# Mutating a nanobody against a START domain-containing protein

The target is a START domain-containing protein from Acrobeloides nanus.

Target sequence: MNSVDIYGVTDTISSDSQYQNALKTAFNAFKEAMEIFNDPKFESKEDWKKEAQSEGATVHSKYFDYGKSYGELQVRWDDMFREDWEDVNHISDWNNNIAFAKIVHQITPNFDIVNYANNDVMVVKGRDFVVARLKRTVNGSGYIVAKSIDLPELPEIQNFVRGWIHLGAGRFAPHPTKPNVTIIDYIMCIDLKGYIPKMLVNTVMAKLVLKDYEQNKLHFEKKGVKK

Starting nanobody, numbered sequentially rather than by an antibody scheme: QVQLVESGGGLVQAGGSLRLACIASGRSISDFIMAWFRQAPGKEREFVAAISWSGGTTYYGESVKGRFTISRDNAKNTVYLQMNRLKPEDTAVYFCAADEASSKVVELTRLYDFWGQGTQVTVSS

Backbone model:
């Protein structure tokens, strides 16, 4: 697969590119994410179990495999969407949850490969991930979708466990009534790999999600104050 | 594409000092975290020092803390390593490295995309 069309926008790579399988992986992940986001039960949370909350954010799970989060942030949706796509290399400067994050290959304007890692959470060692990403703007909302790939030039790193993201997706939408507020919805289906007590998996994931929300809240509030 | 060229290596007596320079071309070092690594014969590459793209944060390997200082001069597109109180154990090829991504794990060699050819430092007893 060397070309994908998603909502009338095309990403094309050369017919002999080593990234054909990565493009297919990201395309299939994008389709799955859109089916979940467009399901009326996603908004109603029917079949989703509440796992945790903080001021401004909630975390839910479904089928023991899928998680989702909802958050409201004081930032324009298109500014947040653009920054989340473009400024991966600087995330670790302001997000204490991130040990490193790097755009490995920018392949098209809407298709890239990223390697990123979280810090340790409680007794659980930090994980790194190698993911293929696709983005689109659809009906006034931004979507970034990610799925793990195997990339032989990026072997496992000492001090991190290589995790596997079956699906990661963010929807960046304008709040319907609050100006300059983003509704951010995430979907996640992540295998953390390694030796984790099963009793801790949901707790570790919820802490990561809520900590990430708080770091984003602080980051965008600082930008709003500076004006 | 940035290219890195190290200079300032040589032979020095124990207790002496050397200043290494890493001159970048092709792109401005203002966009990079910059680092020094070293490799003694038969050993793996060892982290020496790193400096953030803003210059506000510096990092040092335990064996060189208090003796070595990393600095950057973005106007000259150059990173320096001032090495004081040199020991025979400091004998190695010193490599300059650069990466565009900020990191909290600056000692990991895999995270640096750009490398110089290295400059030899030899410390005699």

Every structure and binding outcome here is a computational prediction, and none has been measured.

1. When Ala101 to Tyr is introduced into the starting nanobody, our first working design, predicted binding is greatly weakened. This CDR3 alanine rests against the target's Asn89 and Lys102, and with tyrosine there, no reliable binding pose emerges. The spot may be closely fitted to a methyl group, so we keep alanine.

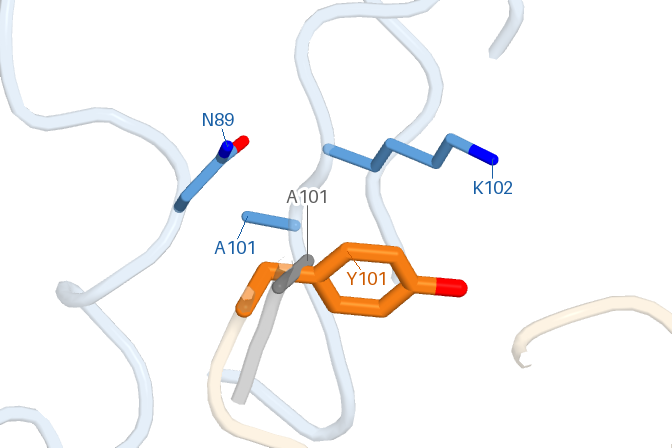
Ala101 to Tyr, with the old side chain in gray, the new one in orange, and the target's Asn89, Ala101 and Lys102 in blue. Here and below, any dashes link polar atoms that lie close in one sampled model; only those that persist from model to model count as bonds in the text.

2. The model suggests that Asp99 to Glu with Leu108 to Phe, both in CDR3, leaves affinity far lower than before. Asp99 forms a salt bridge with the target's Lys102, while Leu108 grazes its Ile157 and Phe160. Both replacements are larger and might crowd the loop, but the variant cannot be placed reliably, and we cannot separate their effects.

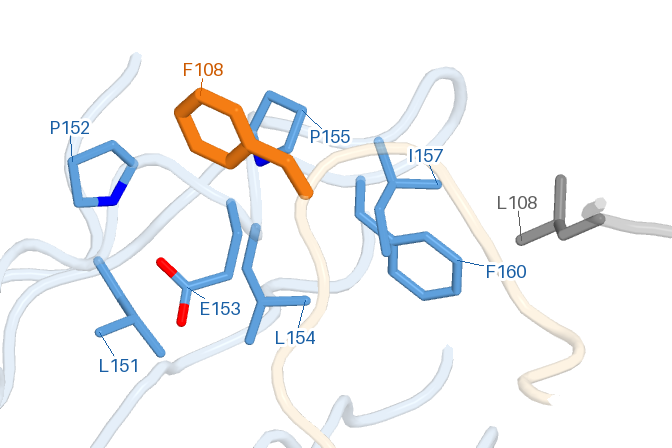
Leu108 to Phe, laid onto the working design's pose, near target Leu154, Ile157 and Phe160.

3. Together, Ala101 to Lys, Val105 to Ala, Leu108 to Asp and Arg110 to Lys make predicted binding much weaker. In the working design, Val105 lies against target Phe100, and Arg110 hydrogen-bonds to target Asn115 while leaning on Leu154 and Ile157. The variant has no convincing pose. Trimming a nonpolar contact and putting charge beside nonpolar residues could both contribute.

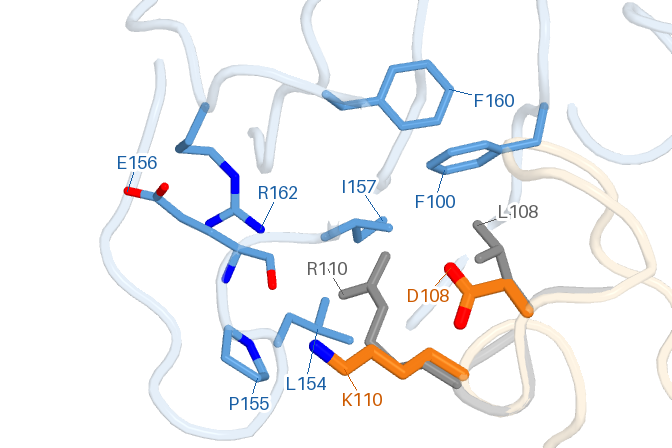
Arg110 to Lys and Leu108 to Asp, overlaid on the earlier pose, with target Phe100, Leu154, Ile157 and Phe160.

4. When we model Trp53 to Arg in CDR2 with Asp113 to Val in CDR3, the complex is predicted to be stabilized. The tryptophan only brushes the target's His90 and Asp93, whereas arginine rests on His90, hydrogen-bonds to it and forms a salt bridge with Asp93. Valine, meanwhile, gives up a salt bridge to target Lys102. The new charge pair plausibly outweighs that loss, though neither mutation is tested alone. We carry both forward.

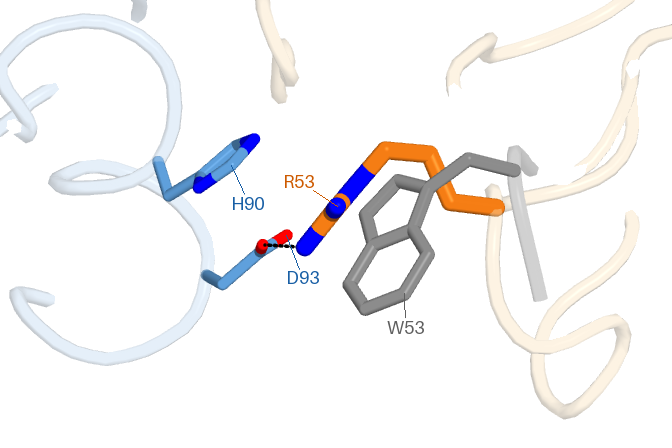
Trp53 to Arg beside the target's His90 and Asp93.

5. When Glu100 to Asp, Ser102 to Gln, Leu111 to Phe and Val113 back to Asp enter CDR3, predicted binding improves. Asp100 settles against target His90. Gln102 lies along target Ser92 and Asp93, with backbone hydrogen bonds to both, but lacks serine's bond to Asn89. Phe111 keeps leucine's contacts and also presses on target Lys102, whose long side chain can suit an aromatic ring. Asp113 only skims target Asn89. The pose also shifts: Lys104 reaches target Asn119, while Arg53 leaves His90. No single mutation can take the credit, and all four join the working design.

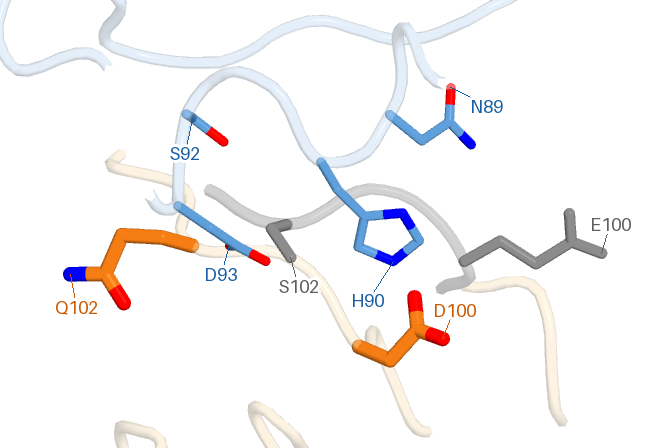
Ser102 to Gln and Glu100 to Asp, with target Asn89, His90, Ser92 and Asp93.

6. The model suggests that Asp99 to Leu leaves affinity higher than before. Leucine gives up the salt bridge to target Lys102 and scarcely contacts it. However, the binder's Asp113 now pairs with that lysine, and Asp100 gains a backbone hydrogen bond to target His90. Perhaps the lysine needs only one acidic partner, and the loop sits better when that partner is Asp113. We keep Leu99.

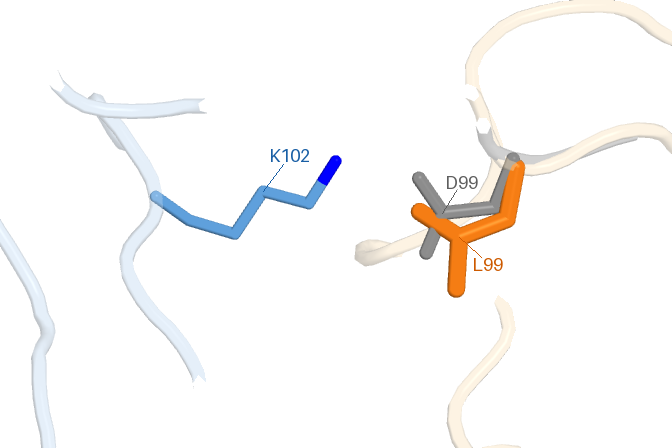
Asp99 to Leu next to the target's Lys102.

7. Lys104 to Arg with Leu108 to Lys makes predicted binding weaker. Arginine preserves the backbone pairing with target Ala99 and adds hydrogen bonds to Asn119 and Asn159, a salt bridge with Asp120 and contact with Phe160. Lys108, though, loses leucine's hold on target Ile157. That nonpolar contact may be worth more than polar bonds that compete with water, but the two mutations are not separated. We keep neither.

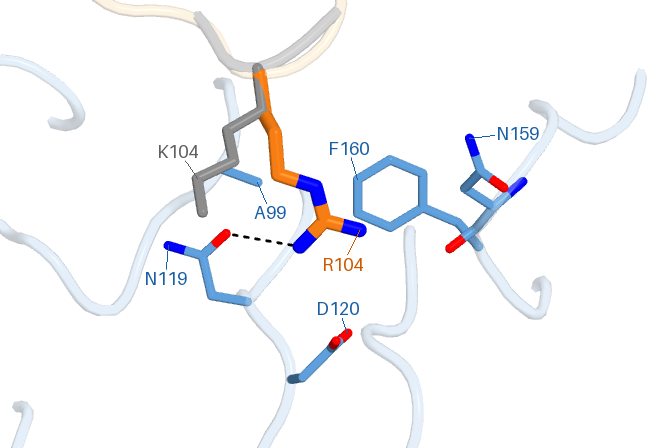
Lys104 to Arg among target Ala99, Asn119, Asp120, Asn159 and Phe160.

8. When Arg53 to Phe, Ala101 to Gln, Lys104 to His and Arg110 to Gln are modeled, the predicted complex is strongly destabilized. There is no trustworthy pose to inspect. Phenylalanine cannot replace the salt bridge to target Asp93, and the contacts of Lys104 with target Ala99 and of Arg110 with Asn115 are also at risk. Any of these, or the larger residue at 101, could be responsible.

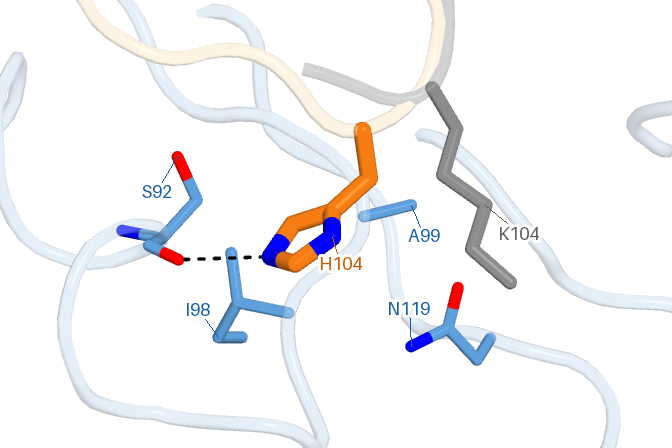
Lys104 to His, with target Ser92, Ile98, Ala99 and Asn119.

9. When Asp100 to Thr, Ala101 to Gly, Val105 to Thr and Arg110 to Ser are introduced, predicted binding falls sharply, and the pose becomes uncertain. In the working design, Val105 nestles among target Phe100, Ile157 and Phe160. Threonine has a similar shape but would bring a hydroxyl into that oily patch. Glycine may also loosen the loop, and serine is probably too short to reach target Asn115.

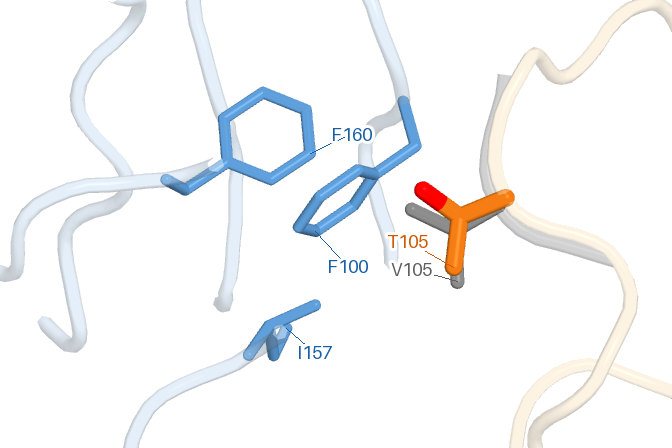
Val105 to Thr, placed on the working design's pose, with target Phe100, Ile157 and Phe160.

10. The model suggests that Arg53 to Lys with Arg110 to Pro leaves affinity far lower. Lysine keeps the positive charge yet loses the salt bridge to target Asp93. Proline touches target Glu153 and Leu154 but makes no hydrogen bond to Asn115. Despite some new contacts elsewhere, backbone hydrogen bonds from binder positions 100, 102 and 104 are lost, which suggests that CDR3 sits differently.

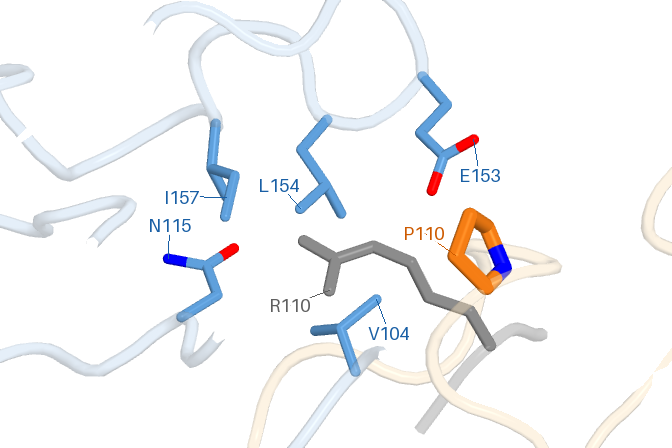
Arg110 to Pro near target Asn115, Glu153, Leu154 and Ile157.

11. Combining Arg53 to Lys, Asp100 to Gln, Ala101 to Gly and Leu108 to Gly makes predicted binding much weaker. The original residues supply contacts to target Asp93, His90 and Ile157, and the glycines could make the loop too flexible. Without a dependable pose, the cause stays open.

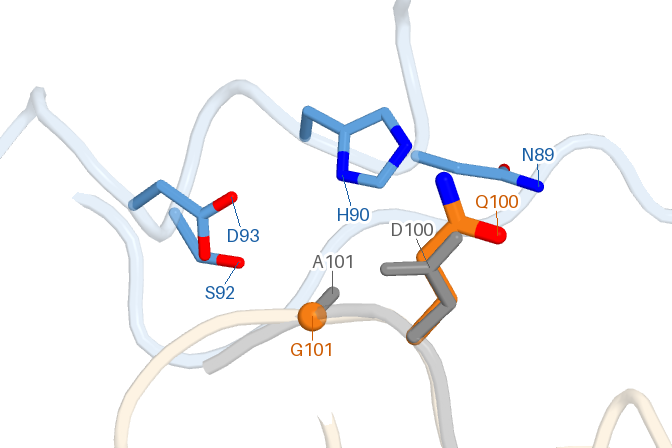
Ala101 to Gly and Asp100 to Gln, superimposed on the earlier pose, with target Asn89, His90, Ser92 and Asp93.

12. When Ser103 to Leu is modeled, the predicted complex is severely destabilized and has no well-defined arrangement. This CDR3 serine only grazes target Ala99 and Phe100, so its contacts do not explain the loss. A small polar residue may be needed for the loop to fold or fit here.

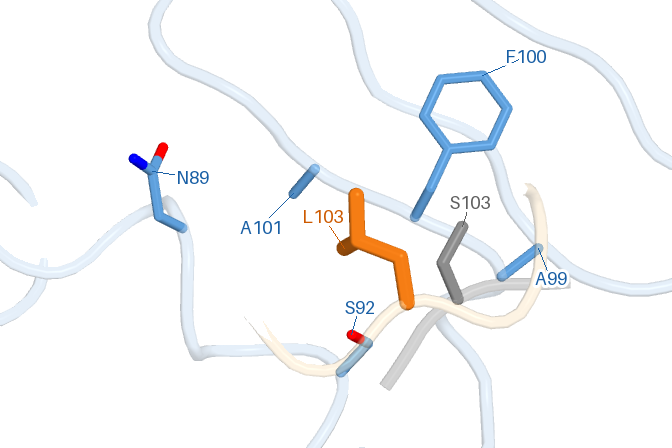
Ser103 to Leu near target Asn89, Ser92, Ala99 and Phe100.

13. When Gln102 to Tyr is introduced, predicted binding is essentially unchanged. Tyrosine keeps the same backbone hydrogen bonds to target Ser92 and Asp93 and still lies against Ser92. Reliance on the main chain would explain why such different side chains serve equally. The working design retains glutamine.

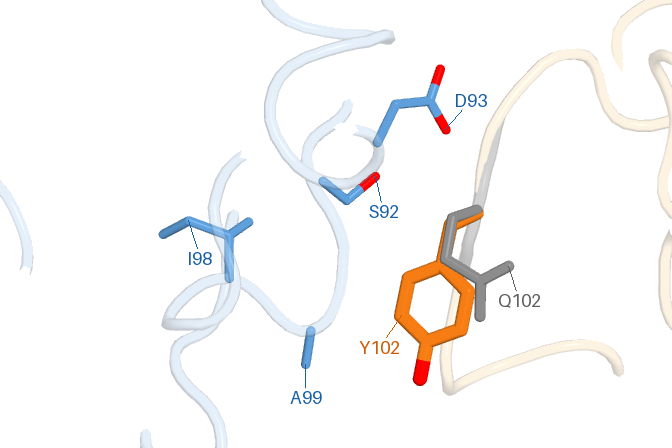
Gln102 to Tyr, with target Ser92, Asp93, Ile98 and Ala99.

14. The model suggests that Asp100 to Ser with Phe111 to Trp leaves affinity far lower than before. Tryptophan keeps the contacts with target Phe100 and Lys102 and also reaches Asn115. But Ser100 loses the backbone hydrogen bond to target His90, and Leu108 comes away from Ile157. The larger ring may displace the loop, or the aspartate may help hold its shape.

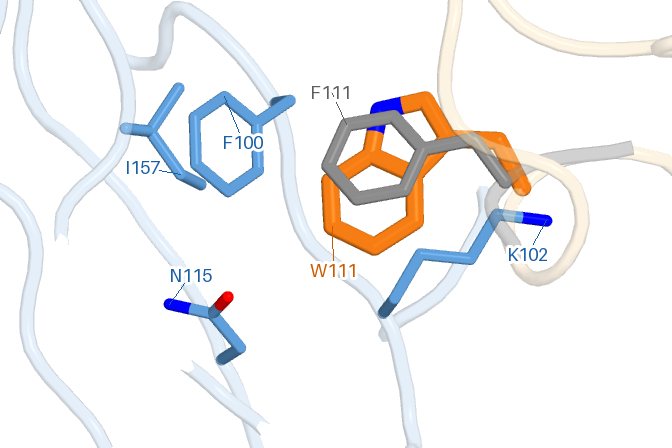
Phe111 to Trp among target Phe100, Lys102, Asn115 and Ile157.

The best design overall is variant 6, which has a confidently modeled interface and is predicted to bind far better than the starting nanobody. It carries Trp53 to Arg, Asp99 to Leu, Glu100 to Asp, Ser102 to Gln and Leu111 to Phe, with position 113 back at its original aspartate.

Final sequence: QVQLVESGGGLVQAGGSLRLACIASGRSISDFIMAWFRQAPGKEREFVAAISRSGGTTYYGESVKGRFTISRDNAKNTVYLQMNRLKPEDTAVYFCAALDAQSKVVELTRFYDFWGQGTQVTVSS

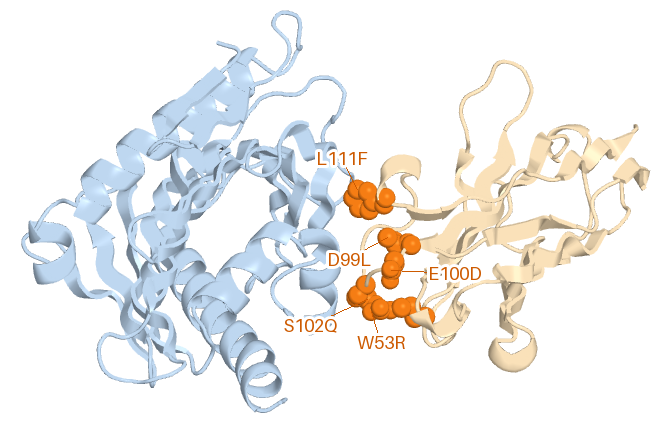
The final complex, with the target in pale blue, the nanobody in pale orange and the side chains that differ from the start as orange spheres.

So what does this target want from a binder? The predictions favor an interface carried mainly by CDR3, with nonpolar Val105, Leu108 and Phe111 covering the target's Phe100, Ile157 and Phe160. Around that patch, they favor arginine at 53 for target Asp93, arginine at 110 for Asn115, and aspartate at 113 for Lys102, with leucine preferred to another aspartate at 99. Binder positions 100, 102 and 104 supply backbone hydrogen bonds, with aspartate at 100, glutamine or tyrosine at 102, and lysine at 104.

The clearest things to avoid are tyrosine at 101 and leucine at 103, where the predictions favor keeping the small alanine and serine. With less certainty, because these mutations come in groups, they also disfavor polar or charged residues facing the nonpolar patch, new glycines or proline in CDR3, and replacing either arginine, even with lysine.